Researcher: The target is the surface-adhesin protein E-like domain-containing protein from Saezia sanguinis: MKKLALSMGLAALVLSACSTTGQPQGPDWQAYHNEGGFDFYVDKNSVKPVEGQTNWRSAMIAVQGGSITYEGQAAGSLAINITVDCAQQSGRSDRYAFYEAPLAQGKLLGEQAGYNEFKKAEIPADVAMLNVICK

The starting design is a 70-residue minibinder: MKKKKYKGVKYISIIAGIILVFPSGKAIPFNPNKEKYKKPPVSVLLESNGKVYEVDLYPEQVEELEKLLK

Structure prediction before any mutation:
Amino acid sequence: MKKLALSMGLAALVLSACSTTGQPQGPDWQAYHNEGGFDFYVDKNSVKPVEGQTNWRSAMIAVQGGSITYEGQAAGSLAINITVDCAQQSGRSDRYAFYEAPLAQGKLLGEQAGYNEFKKAEIPADVAMLNVICK
Amino acid sequence: MKKKKYKGVKYISIIAGIILVFPSGKAIPFNPNKEKYKKPPVSVLLESNGKVYEVDLYPEQVEELEKLLK
């Protein structure tokens, strides 16, 4: 007699929770440079404006493919939190994170503070990075 | 005052602080990590891409750089 109402209730919960929150989840790595056996990626889903700074964006990049070492351990990738000033065409590294696997996957081996000083984008990798981040 | 200058390096990314060292072909992040090392850093000069860059390296990083340059 009440079986129709029970099934509608369950279907409504499933539809509301899963389908309407289909925002991009996890990284969307785009390769932007290759040099010296190292591949450089930007996570396009990490690109966001910096609050209070009209022309600044932050993003995460990953570097991999060549030999990267953290405290005597081989790392599969180096993830770097980057801040760019799109008006000045400059950027800085805020944080380094060394990961066991490529594309910032696997165990976090350790972290280091970034340089935190803006440098002008004037060599090929830095120009390419800003072109992706500042689109 | 007298800063040692190293050749045989190439900044692959200045903003990311990634340096390729020849002849080894290794890349090293040269951004300082003050909490990792107990001795103070020293300033050195890196000649790359026709320019000279002043960077602070810990003594352990200088040793690694010099080994890789050989």

How does it sit?

Modeller: Every structure and outcome here is computed, and none is measured. Binder I12, on the first strand, lies against target E35 and F40. The following loop sets I15 among target I82, G91, M129 and their neighbours. On the binder's third strand, A27 meets target F38, and P29 meets target Y96 and F98.

Researcher: What happens with K10R, I12A, I15P and L20F?

Modeller: The variant ranks worse, with no reliable pose. Proline cannot donate a backbone hydrogen bond, which may disrupt the one between I15 and target D126, and alanine offers target F40 less surface. No swap is isolated.

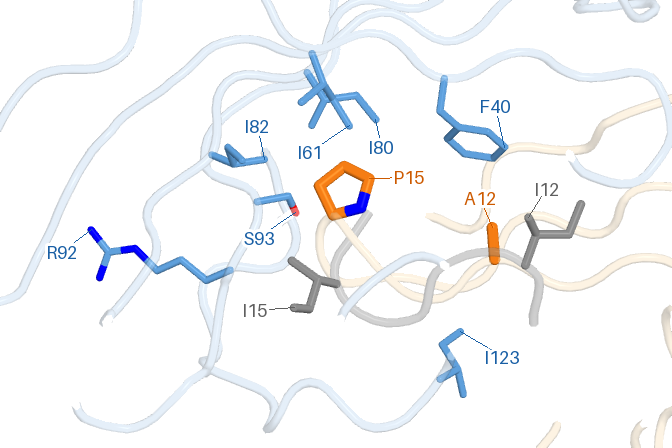
I15P and I12A near target F40, I82 and R92, with old side chains gray, new ones orange and target residues blue. In every panel, a dashed line is a polar contact in that particular model; the description keeps to bonds found in a majority of the models.

Researcher: And A16G, K26A, A27F and N31I?

Modeller: The ranking is about level, so the start stays the incumbent. F27 adds packing on target I68, while I31 gives up asparagine's hydrogen bonds to target S93 and Y96. These may offset each other.

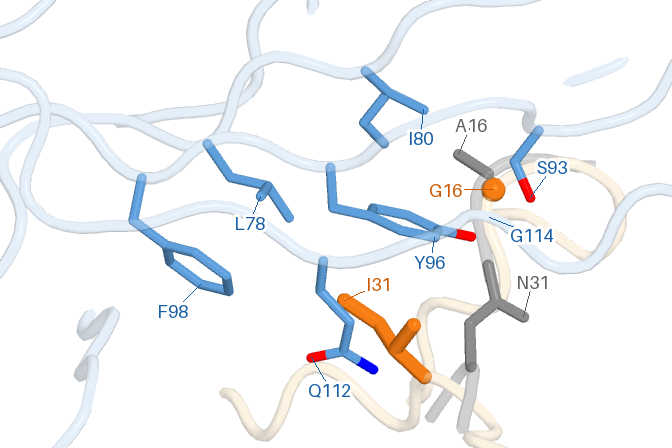
N31I and A16G near target S93 and Y96.

Researcher: What about I12L with S13G?

Modeller: That is a predicted loss, and its placement is uncertain. Glycine removes the hydroxyl of S13, a residue that hydrogen-bonds to target D126, and leucine may fit target F40 differently.

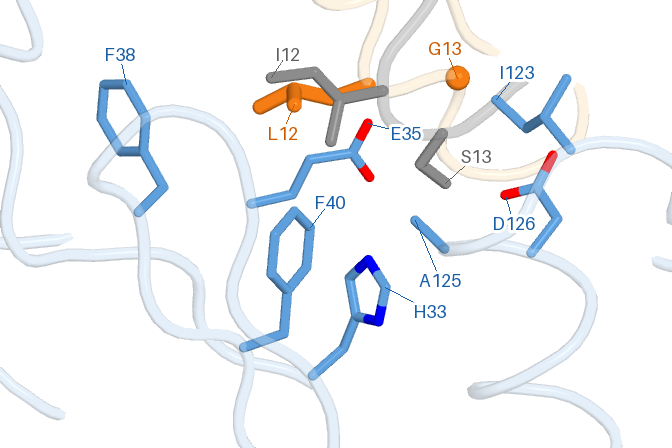
I12L and S13G near target E35, F40 and D126.

Researcher: How do I14L, I15F, P29F and K36R fare?

Modeller: They come out far ahead in the prediction and make the new incumbent. The pose shifts. F15 keeps the backbone bond to target D126 and reaches S90 and L130, while F29 adds target L78 to Y96 and F98. L14 and R36 make less contact than their predecessors. The larger rings plausibly fill hydrophobic space, though all four swaps share the credit.

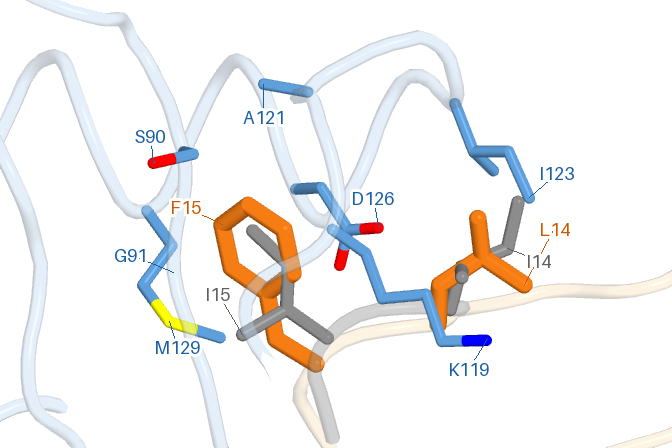
I15F and I14L near target K119, D126 and M129.

Researcher: What do K10E, A16R and G17A do?

Modeller: This variant ranks better and takes over. Binder A16 has no stable partner, whereas R16 forms a salt bridge with target E117 and hydrogen-bonds to the backbone of E117 and F118. Arginine's length and charge seem suited to that loop. A17 packs against target Y96, and E10 bonds to the backbone of target G36, despite the like charge of nearby E35.

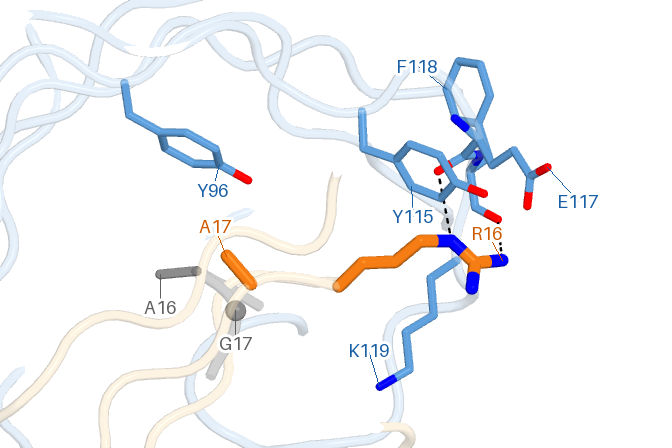
A16R and G17A near target Y96, E117 and F118, with the old binder laid onto the new pose.

Researcher: And E10N, Y11I and R36H?

Modeller: A large predicted loss. N10 lets go of target G36, I11 loses tyrosine's packing on target I123, and H36 drops the contact with target Q112. Binder R16 also loses its bonds to the target backbone, so the effects appear to spread.

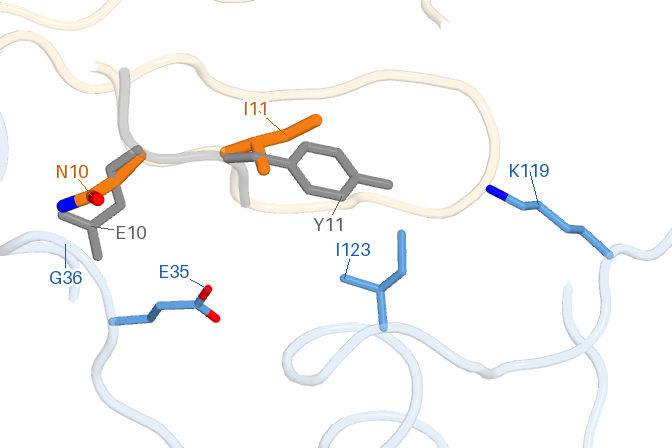
E10N and Y11I near target E35, G36 and I123.

Researcher: What of Y11L, F29R and Y53H?

Modeller: They rank far worse, without a dependable pose. Both tyrosines rest on target I123 in the incumbent, and arginine would bring charge to the hydrophobic patch under F29. Either change could matter.

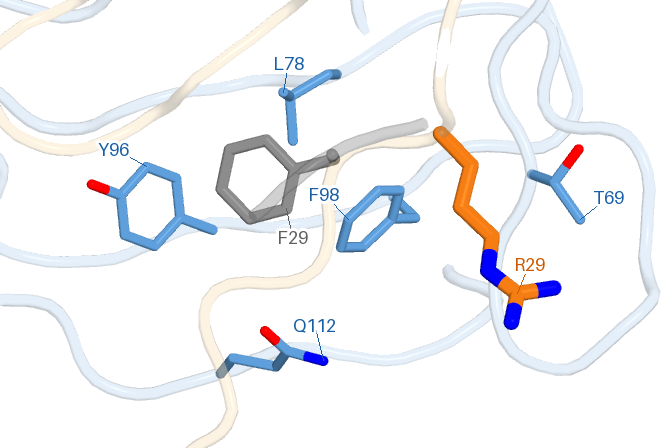
F29R near target L78, Y96 and F98.

Researcher: Suppose the swaps are F29K and Y53K.

Modeller: That is a far poorer predicted binder, also with no trustworthy pose. Binder Y11 is intact here, so replacing the other two rings with charged side chains is enough, presumably because their target partners are hydrophobic.

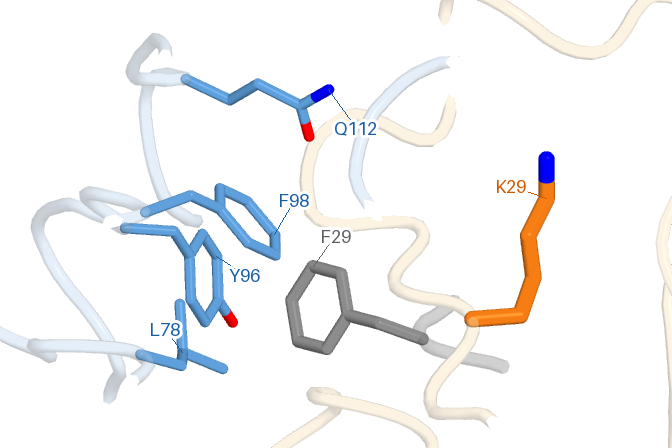
F29K near target L78, Y96 and F98.

Researcher: How about E10D, L14F, P32Q and R36K?

Modeller: The variant falls far behind in the prediction. F14 adds target L78 to F40 and I80, but Q32 loses proline's packing on target Y96 and Y115. D10 and K36 only graze their partners, and binder S13 loses its bond to target D126. The extra hydrophobic contact apparently cannot compensate.

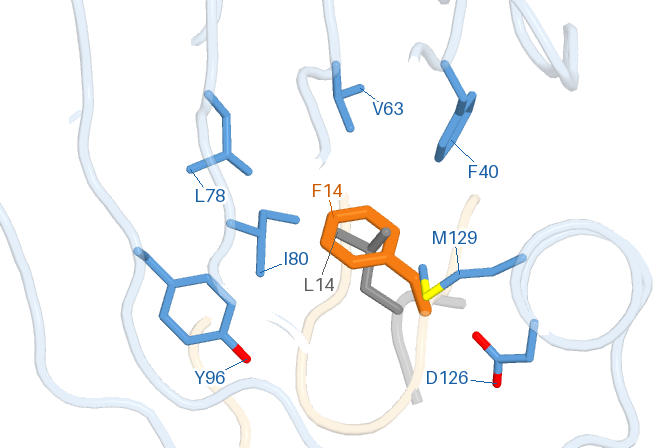
L14F near target F40, L78 and I80.

Researcher: And A17P, F29A and K34P?

Modeller: They rank far worse, and the pose moves. Little A29 retains target Y96 but loses L78 and F98. The prolines only brush the target, where A17 packed on its Y96 and K34 on its Y115.

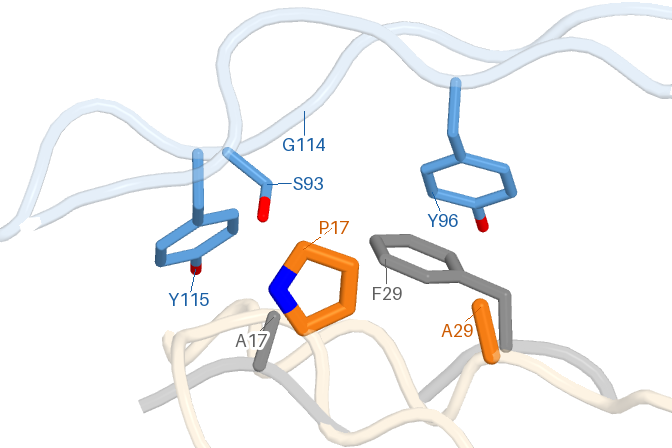
F29A and A17P near target Y96 and Y115, with the old binder laid onto the new pose.

Researcher: What comes of E10K, I28V, F29M and N31P?

Modeller: A large predicted loss, although K10 makes a salt bridge with target E35. M29 holds target L78 but neither aromatic neighbour. P31, lacking asparagine's amide, loses hydrogen bonds to target Q112 and the A113 backbone.

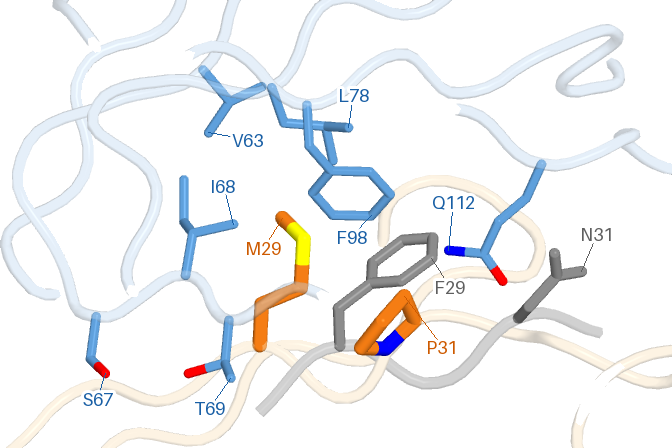
F29M and N31P near target L78, F98 and Q112.

Researcher: What about F15I with R36K?

Modeller: The pair ranks far worse. I15 keeps the backbone bond to target D126 and picks up R92, but loses K119 and A121. K36 leaves target Q112, and binder N31 and N33 lose bonds to the target backbone. Similar chemistry seems insufficient without the same shape and reach.

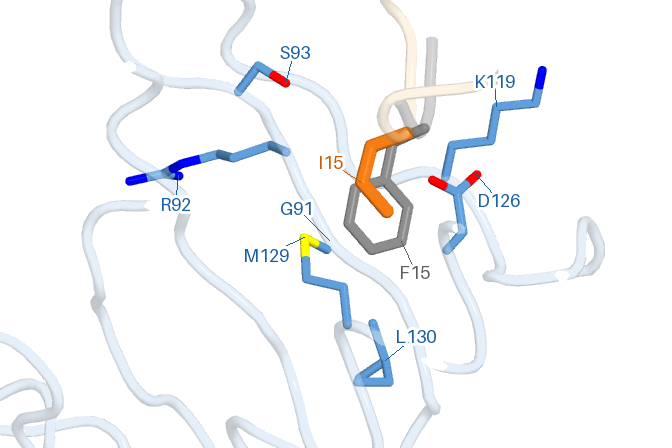
F15I near target K119, D126 and M129.

Researcher: And Y11W, K26R, A27I and F29L?

Modeller: This variant comes out far behind, with no settled pose in the prediction. In the incumbent, A27 touches target F38 and pairs backbones with target S67, so isoleucine might crowd it. Leucine also lacks F29's flat ring. The cause remains open.

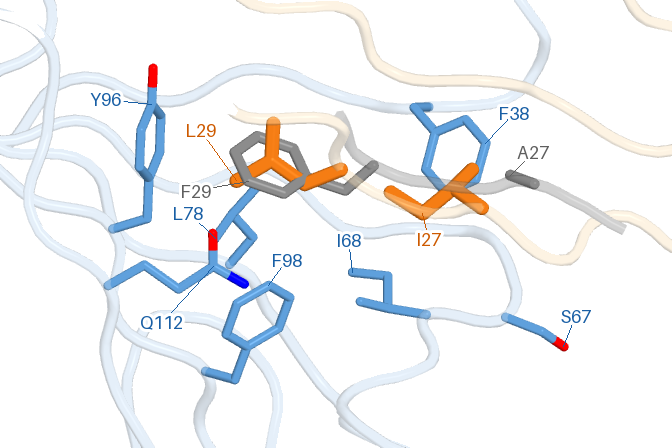
A27I and F29L near target F38, S67 and F98.

Researcher: How do A17G and S43K do?

Modeller: They give a predicted gain and become the incumbent. G17 eases off target Y96, and position 43, on the binder's fourth strand, has no lasting target contact before or after. Binder L14 gains a backbone bond to target S93, and F15 gains target V84 and S90. Glycine may let the adjoining loop settle, but lysine's part is unknown.

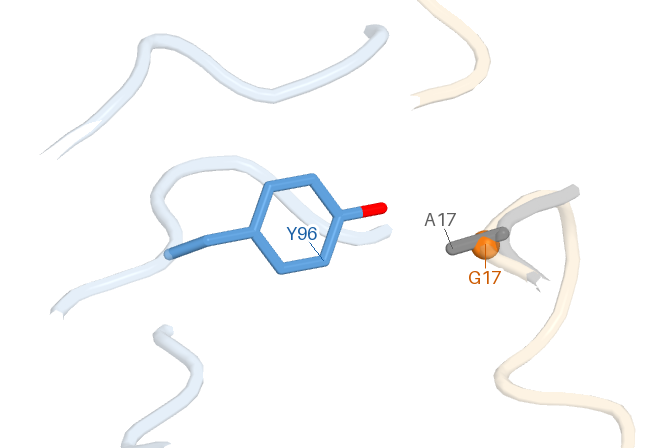
A17G beside target Y96.

Researcher: What happens with R16A, I28V and F29P?

Modeller: They rank far worse and yield no convincing pose. Alanine cannot supply arginine's bonds to target E117 and F118, and proline removes the ring at 29, so two likely anchors go together.

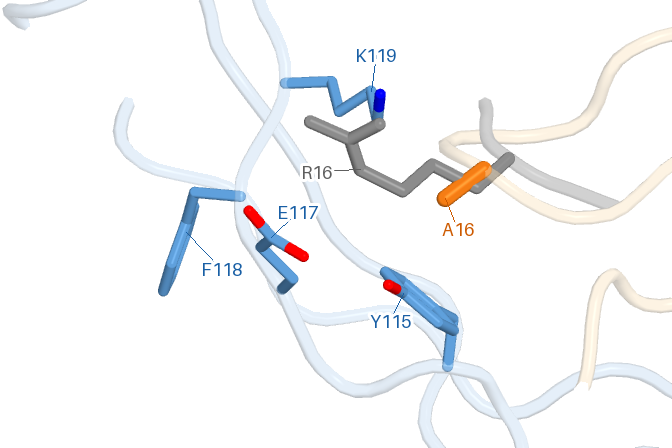
R16A near target Y115, E117 and F118.

Researcher: And I19V with F29G?

Modeller: That is a far poorer predicted binder, again not reliably placed. Valine shortens a second-strand side chain lying on target F38 and I68, and glycine offers none to target L78, Y96 and F98.

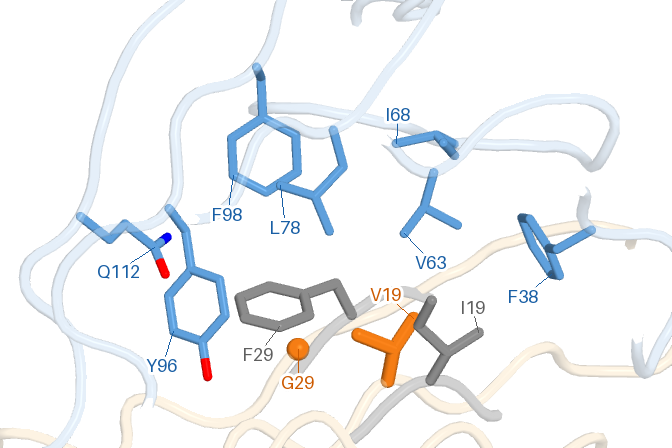
F29G and I19V near target F38, I68 and F98.

Researcher: What about F15I with F29P?

Modeller: A large predicted loss. I15 loses target I82, V84, S90 and K119, while P29 keeps only target F98. This restores two starting residues and supports the value of the phenylalanines as a pair.

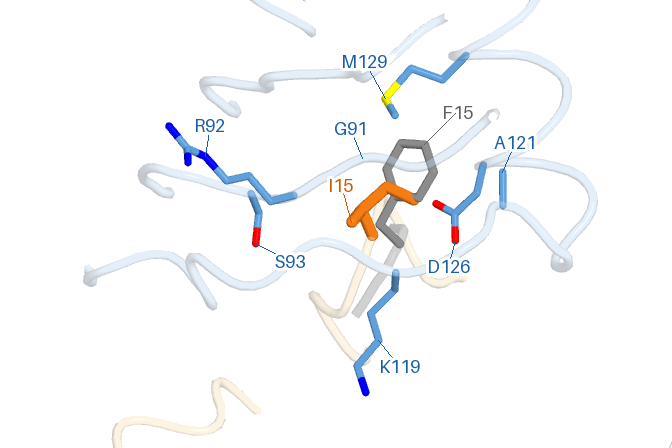
F15I near target K119, D126 and M129.

Researcher: Which design is best overall?

Modeller: The variant from A17G and S43K, which ranks far better than the start and has a confidently predicted interface. It carries K10E, I14L, I15F, A16R, P29F, K36R and S43K, with glycine back at 17.

Its sequence is: MKKKKYKGVEYISLFRGIILVFPSGKAIFFNPNKERYKKPPVKVLLESNGKVYEVDLYPEQVEELEKLLK

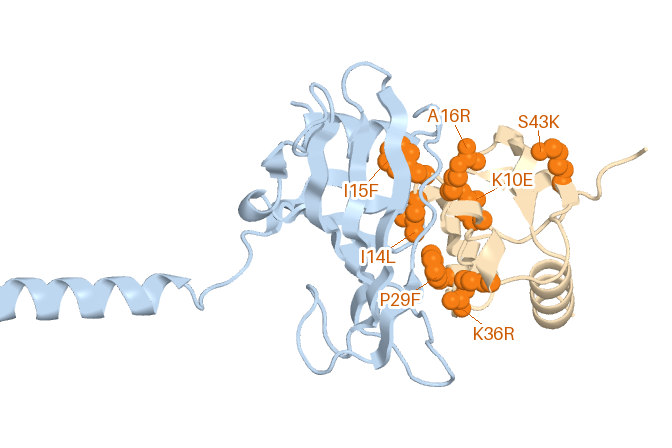
The whole final complex, with the target pale blue, the binder pale orange and side chains that differ from the start as orange spheres.

Researcher: So what does this target want?

Modeller: The predictions favor two aromatic anchors: binder F15 among target I82, V84 and M129, with its backbone bonded to D126, and binder F29 on target L78, Y96 and F98. Around them, they favor hydrophobic side chains at binder positions 12, 14 and 19 for target F38 and F40, and tyrosines at 11 and 53 for target I123.

At the polar edges, the favored design uses S13 for target D126, R16 for the target loop at E117, and N31 and R36 for target Q112, with a flexible glycine at 17. The predictions argue against shrinking either anchor, putting charge at 29, or giving up hydrogen bonds to the target backbone. Since swaps always come in groups, each single-position preference remains an inference.